# A Minibinder on the Helical Face of a Bacillus Protein

A binder that covers a mixed surface has to bury its nonpolar patches while compensating the polar groups that it deprives of water. The target here, a three component ABC system middle component from an unclassified Bacillus, posed this problem on a largely helical face, where aromatic and aliphatic side chains lay among asparagines and acidic residues.

Target sequence: MSIKHIENLSLNPFFCSHILHHFLSGCNSKNAHISVMYLVLPFVFYQDTRTILVKANKKSDIYSVFFDKKENRVSLVGMQERIEFFWEYTNQSLIVGHNEEKFFVDKKITAINVVDYKQMKNIQIREYFRAAHYLGIILSKYDFKDVFIKLGVTIV

Starting minibinder, 65 residues: MEDYFKNSKTLISSLKVALKLYKYVPKGWRPRQAKFILKFVERIFKYGSDEERVEALKLVKKVFS

This is the structural model for those sequences.
């Protein structure tokens, strides 16, 4: 993960809850299974996957984004370690977002309202929200079990 | 940030969320969530009222029984 971006953007559950909110806003049904939420911070905070996601569009899928090009497959190396690193941040961010009524935590996490990353004036922050939004579009195209299989990611 | 998770107004609602995270994640993930739940129970016992301590134990028992 890029330490420079952490220095510019405070790594804290309040900021991270906005990232989760933008992810859910990108999801087709504005919800996602709890397990999928543990992918969001690792994909958004890691520069290589964030850069890929910022360039995505509404027609993007897991295959076209991460597997068509070899250099993009490399971005998935170390993802398990990143999931472990962000584990408690994800838990805390889910709690903050629920308590602040950004989304409702149950078996599925459901956005209470939709947010638009284009409204963020700060360019660097907007890139994080845009990456989360497109991750939502991409991952919500699949059943949550298939997401983990297709990405080659397991959580142990 | 640390103050948020010590705030007595949010301790029980935070524990309820943590218990849902435990309940609905795949079985192999549950040990990590149990660890996280214990941290919140410890905070409730340190910073919470006697009523909140009792409520925390009831919630934990309901999920882990």
């Amino acid at each position: 993960m890029s330490i420079k971006h952490i220095e510019n953007l405070s790594l804290n559950p309040f900021f991270c809850s906005h990232i989760l909110h933008h992810f859910l806003s990108g999801c087709n049904s504005k919800n996602a299974h709890i397990s999928v939420m543990y992918l969001v911070l690792p994909f958004v905070f890691y520069q290589d996957t964030r850069t890929i996601l910022v360039k995505a569009n509404k027609k993007s899928d897991i295959y076209s984004v991460f597997f068509d090009k070899k250099e993009n497959r490399v971005s998935l190396v170390g993802m398990q370690e990143r999931i472990e690193f962000f584990w408690e941040y994800t838990n805390q961010s889910l709690i903050v977002g629920h308590n602040e009524e950004k989304f409702f935590v149950d078996k599925k996490i459901t956005a209470i309202n939709v947010v638009d990353y284009k409204q963020m004036k700060n360019i660097q922050i907007r890139e994080y929200f845009r990456a989360a939004h497109y991750l939502g579009i991409i991952l919500s195209k699949y059943d949550f079990k298939d997401v983990f299989i297709k990405l080659g990611v397991t959580i142990v | 940030m640390e103050d948020y998770f010590k705030n007595s107004k949010t301790l029980i609602s935070s524990l309820k969320v943590a218990l849902k995270l435990y309940k609905y994640v795949p079985k192999g993930w549950r040990p990590r969530q149990a660890k996280f739940i214990l941290k919140f129970v410890e905070r409730i016992f340190k910073y919470g009222s006697d009523e909140e301590r009792v409520e925390a134990l009831k919630l934990v028992k309901k999920v882990f029984s």

Each mutant was made from the current lead, the best design so far, and compared with it. All structures and binding effects were computed, and none was checked by experiment.

## 1. Leu21Ile

Leu21, in the binder's second helix, rested against target residues Ile34, Asn91 and Leu94. Exchanging it for isoleucine left predicted binding about the same. Ile21 still reached Ile34 and Leu94 but lost Asn91, and some contacts elsewhere lapsed. Moving the branch of the side chain apparently preserved enough of the nonpolar fit. The starting design remained the current lead.

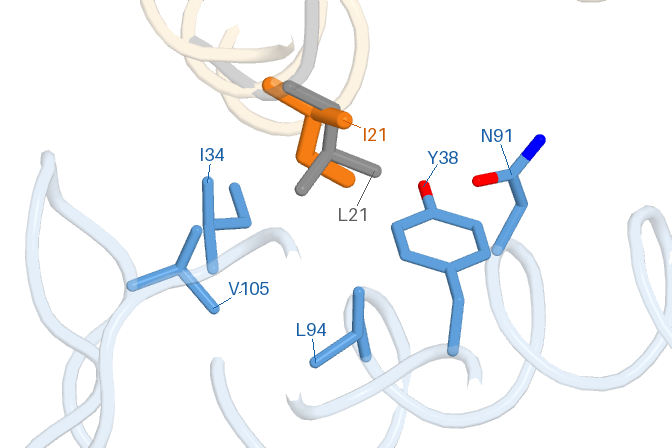
Leu21Ile, with the old side chain in gray, the new one in orange and target residues, including Ile34, Asn91 and Leu94, in blue. Here and below, any dashes link polar atoms that lie close in one sampled model; the text follows the consensus of the predictions, so the two can differ.

## 2. Tyr24Phe/Trp29Leu

The binder's Tyr24, in the second helix, touched target Ile34, Asp106 and Lys107. Its Trp29, in the following loop, lay among target Ser35, Tyr38, Trp87, Phe148 and Ile155 and formed a hydrogen bond to the Ile155 backbone. With phenylalanine and leucine in their respective places, the mutant ranked worse.

Phe24 kept the tyrosine's contacts. Leu29 touched only Trp87, Ile155 and Val156 of the target, and the hydrogen bond was gone. Loss of the broad indole ring was the likelier cause, although this pair did not separate the edits.

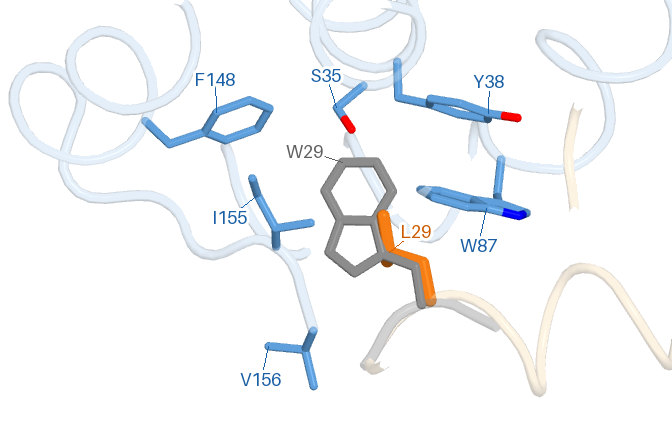
Trp29Leu among target residues Ser35, Tyr38, Trp87, Phe148, Ile155 and Val156.

## 3. Tyr24Phe/Lys39Arg

The same edit to Tyr24, beside target Ile34, Asp106 and Lys107, was combined with arginine in place of Lys39, which formed a salt bridge from the binder's third helix to target Glu88. The ranking was essentially unchanged, and neither edit was kept.

Phe24 retained its neighbors and Arg39 retained the salt bridge, as might be expected when ring and charge are conserved. This tolerance of Phe24 also pointed to Trp29Leu as the source of the previous loss.

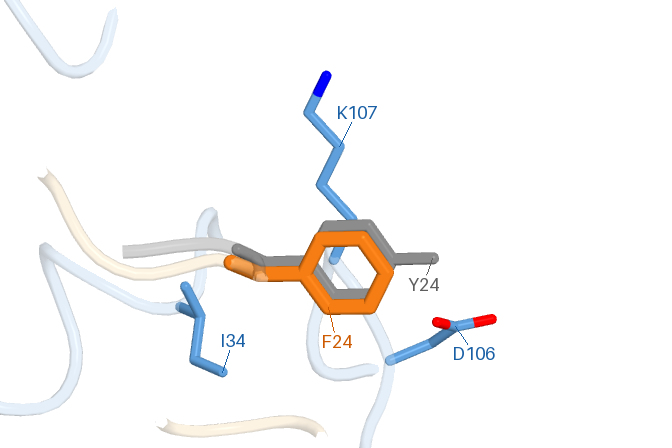
Tyr24Phe beside target residues Ile34, Asp106 and Lys107.

## 4. Gln33Asn

Gln33, in the binder's third helix, made hydrogen bonds to target Tyr38, Trp87 and Asn91 and leaned on Trp87. Shortening it to asparagine was predicted neither to improve nor to impair binding, so the current lead stood. Asn33 kept all of these interactions, suggesting that the amide could reach its partners with one methylene group fewer.

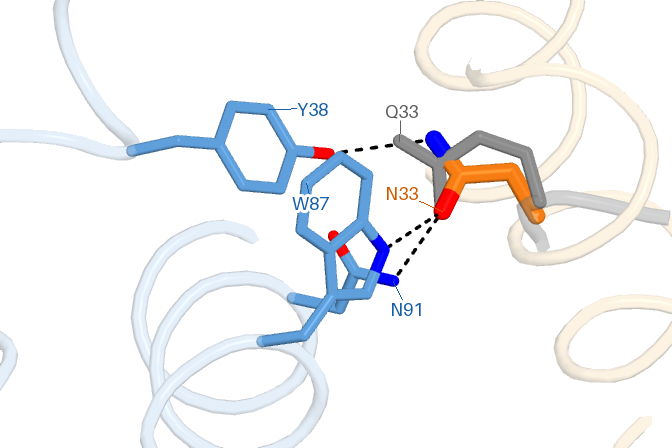
Gln33Asn with target residues Tyr38, Trp87 and Asn91.

## 5. Lys20Gln/Gln33Met

Lys20, in the binder's second helix, lay against target Val105 and donated a hydrogen bond to its backbone. It became glutamine, while Gln33, the polar partner of target Tyr38, Trp87 and Asn91, became methionine. The mutant ranked level with the current lead and was set aside.

Gln20 formed a hydrogen bond to target Asp106 instead. Met33 nestled against Trp87 and Asn91 without hydrogen bonds. Interfacial hydrogen bonds replace bonds to water and often yield little net gain, which may explain why a nonpolar side chain of similar size could stand in.

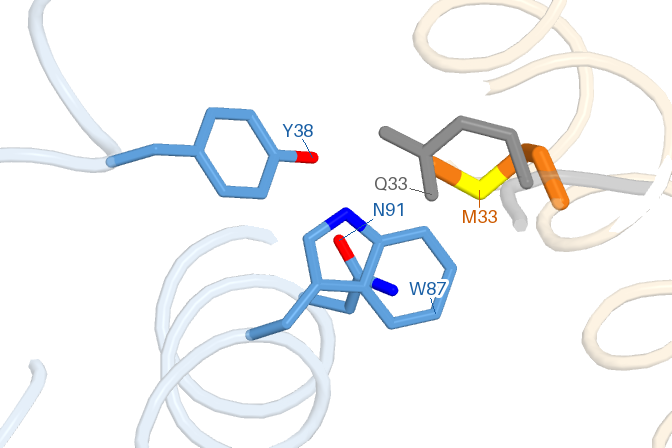
Gln33Met facing target residues Tyr38, Trp87 and Asn91.

## 6. Lys20Tyr/Leu21Tyr

Tyrosines replaced the binder's Lys20, which touched target Val105, and Leu21, which sat against target Ile34, Asn91 and Leu94. Predicted binding was far weaker. The binder could no longer be placed reliably on the target, so no new contacts could be assigned. Adjacent rigid rings may have been too bulky for the second helix to settle, but neither edit could be blamed individually.

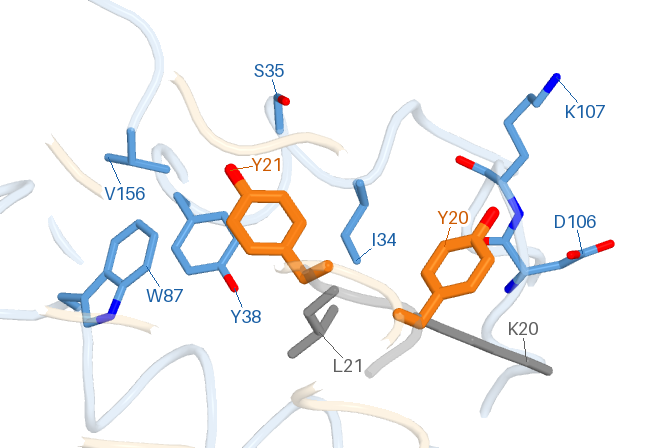
Lys20Tyr/Leu21Tyr with target residues including Ile34, Tyr38, Trp87, Asp106 and Lys107.

## 7. Lys39Asn

Asparagine removed the charge of binder Lys39, the salt bridge partner of target Glu88. The edit made no appreciable difference to the ranking and was not retained. Asn39 had no persistent contact with the target. A surface ion pair competes with hydration, and this one probably contributed little, since lysine, arginine and asparagine were all accommodated.

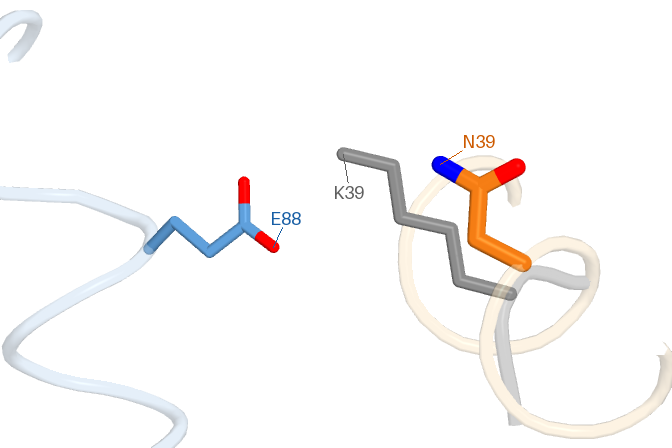
Lys39Asn and target residue Glu88.

## 8. Trp29Phe

Phenylalanine took the place of binder Trp29, which spanned target Ser35, Tyr38, Trp87, Phe148 and Ile155. This edit was predicted to impair binding.

Like leucine before it, Phe29 reached only target Trp87, Ile155 and Val156 and made no hydrogen bond to the Ile155 backbone. Aromatic character alone therefore seemed insufficient. The site probably favored the breadth of the indole, its NH donor or both, as each replacement gave up these features together.

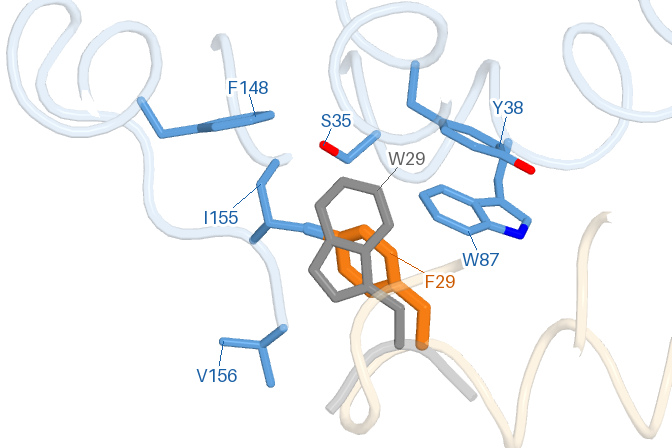
Trp29Phe among target residues Ser35, Tyr38, Trp87, Phe148, Ile155 and Val156.

## 9. Arg32Gln

Arg32, in the binder's third helix, lay along target Glu84 and Trp87 and formed a salt bridge with the glutamate. With glutamine there, predicted binding held steady, and the current lead was unchanged. Gln32 lost Glu84 but stayed against Trp87. As at position 39, the charge appeared dispensable when removed on its own.

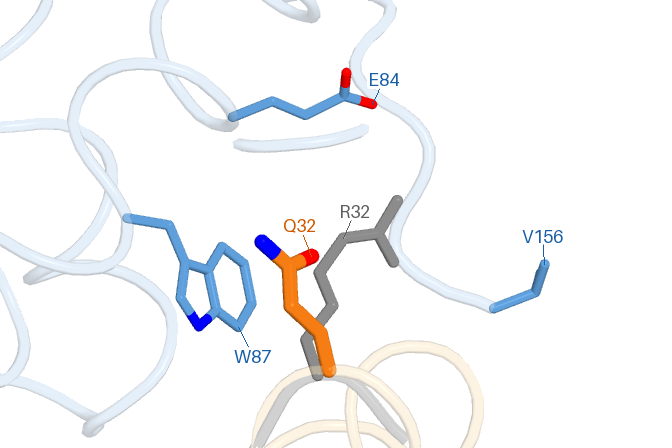
Arg32Gln near target residues Glu84, Trp87 and Val156.

## 10. Phe40Tyr

This edit added a hydroxyl to Phe40, which met target Ile95 from the binder's third helix. The mutant ranked about the same and was not carried forward. Tyr40 still touched Ile95 and gained no hydrogen bond to the target, so the shared ring presumably did the same job in both residues.

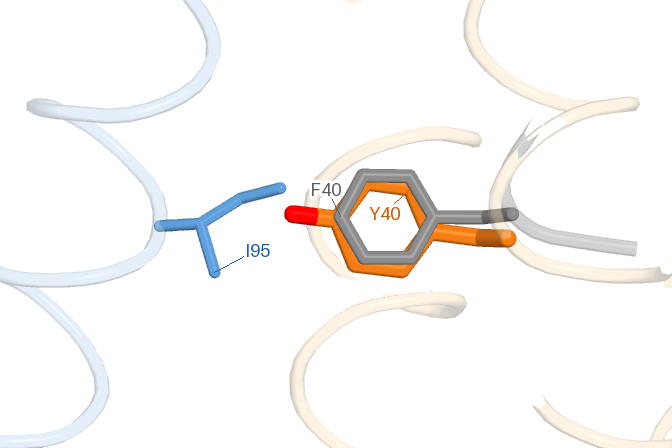
Phe40Tyr beside target residue Ile95.

## 11. Gln33Asn/Ile44Thr

Binder Gln33, bonded to target Tyr38, Trp87 and Asn91, was again shortened to asparagine. Farther along the third helix, Ile44, which had no lasting target contact, became threonine. The mutant ranked better and became the current lead, carrying both edits forward.

Asn33 preserved the hydrogen bonds, and Thr44 stayed off the interface. Binder Thr10 gained contact with target Asn99 while binder Tyr4 lost its hydrogen bond to that residue, and binder Lys20 shifted its packing from target Val105 to Asp106. Because Gln33Asn alone had been neutral, the gain seemed to require Thr44, by itself or together with Asn33. The contacts offered no clear mechanism.

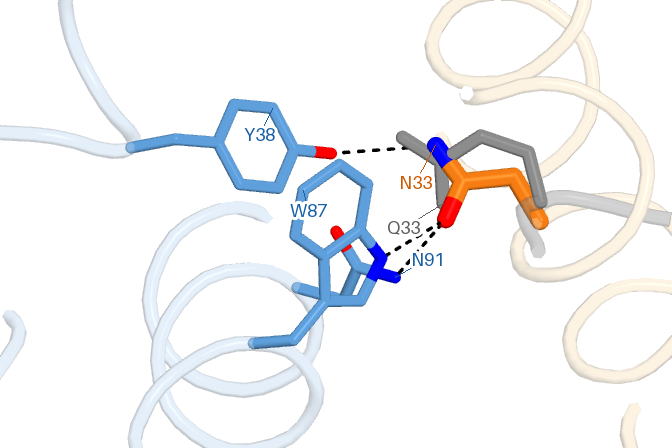
Gln33Asn alongside target residues Tyr38, Trp87 and Asn91.

## 12. Lys20Arg/Tyr24Leu

In the current lead, binder Lys20 bonded to the backbone of target Val105 and touched Asp106, while binder Tyr24 lay against target Asp106 and Lys107. Replacing them with arginine and leucine, respectively, was predicted to impair binding severely.

Arg20 kept the backbone hydrogen bond, and Leu24 touched target Ile34, Asp106 and Lys107. Nearby, binder Leu21 lost target Ile34 and binder Trp29 lost target Tyr38. The edits may have disturbed the seating of these neighbors, but the contacts did not fully explain so large a loss or show which edit caused it.

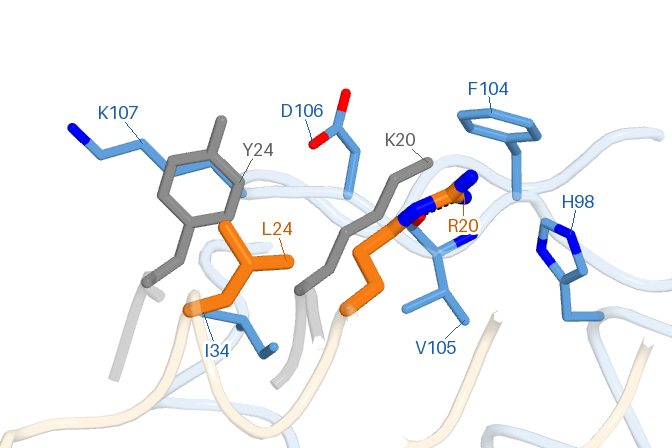
Lys20Arg/Tyr24Leu with target residues including Ile34, Val105, Asp106 and Lys107.

## 13. Val17Glu

Val17, in the binder's second helix, was tucked against target Ile95, His98 and Val105. With glutamate in its place, the mutant ranked far worse.

Glu17 touched His98 and formed a hydrogen bond with it, but lost Ile95 and Val105. A carboxylate is costly to dehydrate, and the new bond probably could not pay for both that cost and the missing nonpolar contacts.

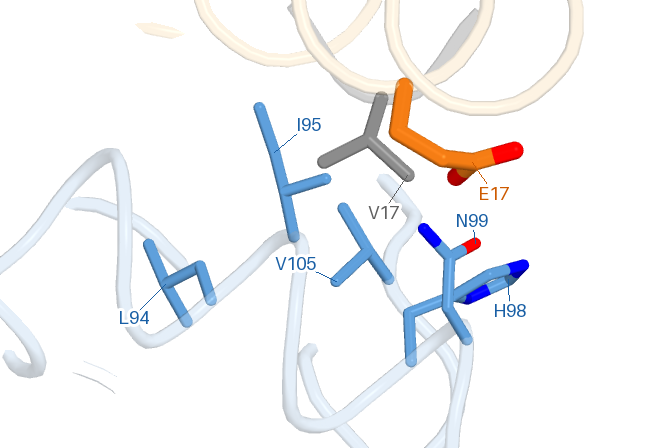
Val17Glu among target residues Leu94, Ile95, His98, Asn99 and Val105.

## 14. Leu21Ile/Leu38Glu

Isoleucine again replaced binder Leu21, the neighbor of target Ile34, Asn91 and Leu94. Glutamate replaced Leu38, a residue of the binder's third helix that did not regularly touch the target. Predicted binding became much weaker.

Ile21 this time kept Asn91 and Leu94 but lost Ile34, and Glu38 found no target partner. Binder Lys20 traded its bond to the target Val105 backbone for a salt bridge with Asp106, and binder Trp29 lost target Tyr38. Since Leu21Ile had been tolerated earlier, the new charge may have disturbed the binder's own packing. That earlier test used a different background, however, so the attribution remained uncertain.

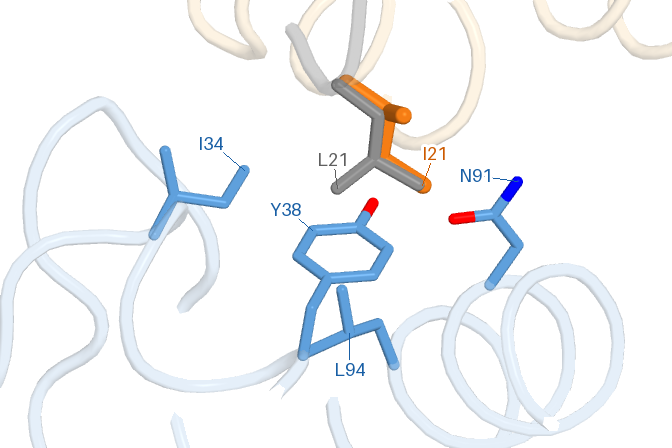
Leu21Ile with target residues Ile34, Tyr38, Asn91 and Leu94.

## 15. Val25Gly

Val25, in the loop after the binder's second helix, rested on target Tyr38. Removing its side chain was predicted to improve binding, and this mutant became the current lead.

Gly25 only grazed target Ile34 and Ser35, while binder Pro26 took up contact with Tyr38. Binder Lys20 gained a salt bridge with target Asp106, which binder Tyr24 no longer touched, and binder Phe36 reached target Glu88. Glycine permits backbone angles that are difficult for valine, so the loop may have settled more comfortably against the target.

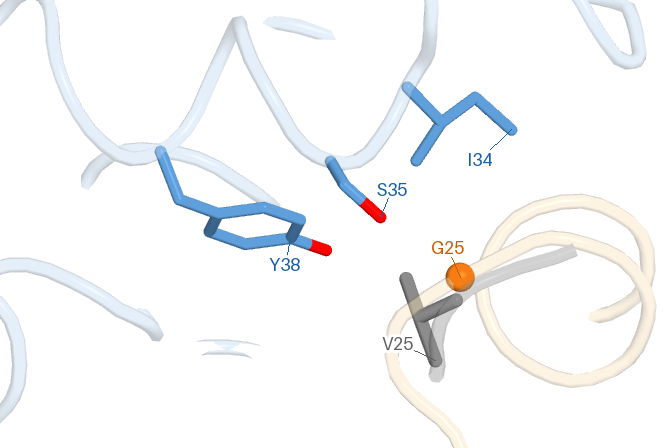
Val25Gly near target residues Ile34, Ser35 and Tyr38.

## 16. Tyr24Phe/Leu57Ile

Binder Tyr24, now touching only target Lys107, became phenylalanine, and Leu57, off the interface in the binder's fourth helix, became isoleucine. The ranking hardly moved, and the edits were dropped. Phe24 kept the Lys107 contact and Ile57 gained none, consistent with two conservative exchanges.

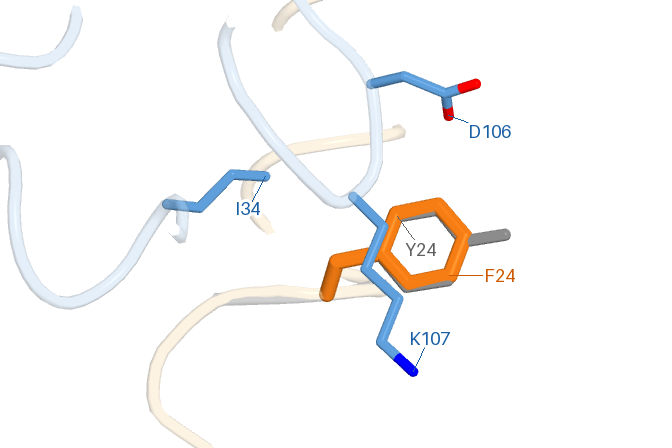
Tyr24Phe with target residues Ile34, Asp106 and Lys107.

## 17. Tyr24Phe

The hydroxyl of binder Tyr24, whose side chain lay against target Lys107, was next removed with no accompanying edit. Predicted binding was comparable to that of the current lead, which stayed in place. Phe24 maintained the contact, and the isolated edit indicated that the hydroxyl added little.

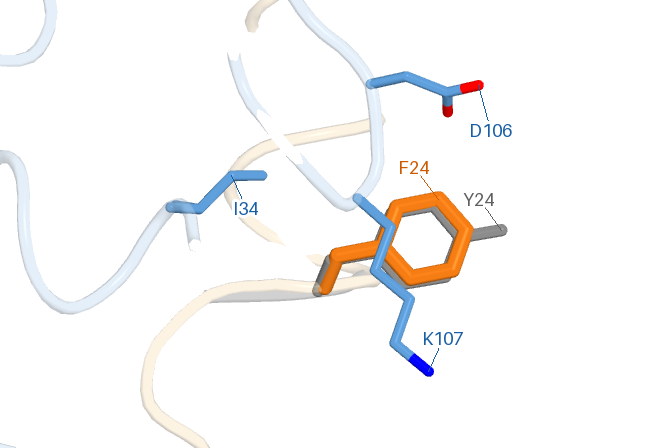
Tyr24Phe next to target residues Ile34, Asp106 and Lys107.

## 18. Tyr24Phe/Phe40Met

Phenylalanine replaced binder Tyr24 beside target Lys107, and methionine replaced binder Phe40 beside target Ile95. This mutant ranked on a par with the current lead and was not adopted. Both new residues kept those contacts, and binder Ser14 also reached Ile95. Position 40 apparently did not require a ring, since a flexible nonpolar chain covered the same target residue.

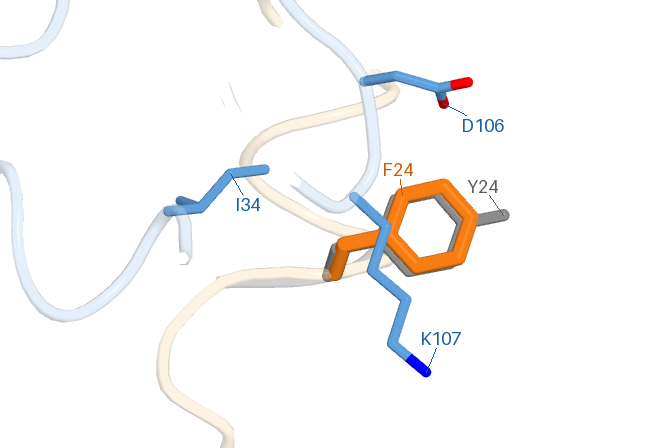
Tyr24Phe shown with target residues Ile34, Asp106 and Lys107.

## The final design and the preferences of the site

The best design overall was mutant 15, which carried Val25Gly/Gln33Asn/Ile44Thr. It ranked far better than the starting design, and its interface was modeled with confidence.

Final sequence: MEDYFKNSKTLISSLKVALKLYKYGPKGWRPRNAKFILKFVERTFKYGSDEERVEALKLVKKVFS

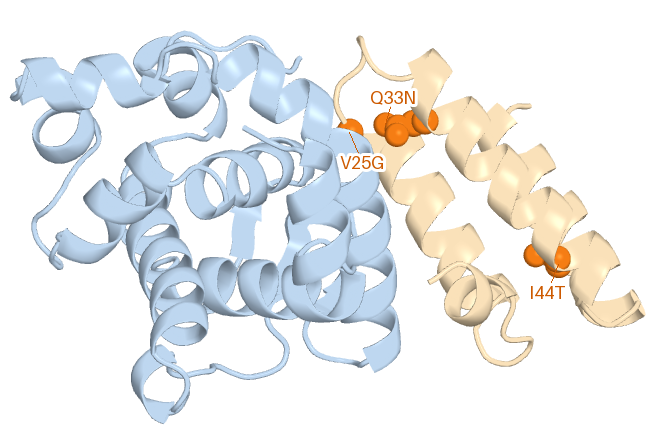
The whole final complex, with the target in pale blue, the binder in pale orange and the side chains that differ from the start as orange spheres.

In the final model, the binder's second helix set Val17 and Leu21 against a patch formed largely by target Ile34, Leu94, Ile95 and Val105, while binder Ser13 and Ser14 formed hydrogen bonds to target Asn99. Binder Phe5, Phe36 and Phe40 gathered around target Ile95, and binder Trp29 lay among target Tyr38, Ile83, Trp87 and Ile155. The two serines, Phe5 and Phe36 were never edited, so their importance was inferred from contacts alone.

The predictions favored a binder with tryptophan at position 29, compact aliphatic side chains at 17 and 21, and glycine at 25, together with the pairing of Asn33 and Thr44. They accepted tyrosine or phenylalanine at 24, an amide or methionine at 33, an aromatic ring or methionine at 40, and a neutral amide at either 32 or 39. They disfavored a smaller side chain at 29 and, strongly, a carboxylate at 17. They also argued strongly against three combinations whose parts were not fully separated: tyrosines at 20 and 21, arginine at 20 with leucine at 24, and isoleucine at 21 with glutamate at 38.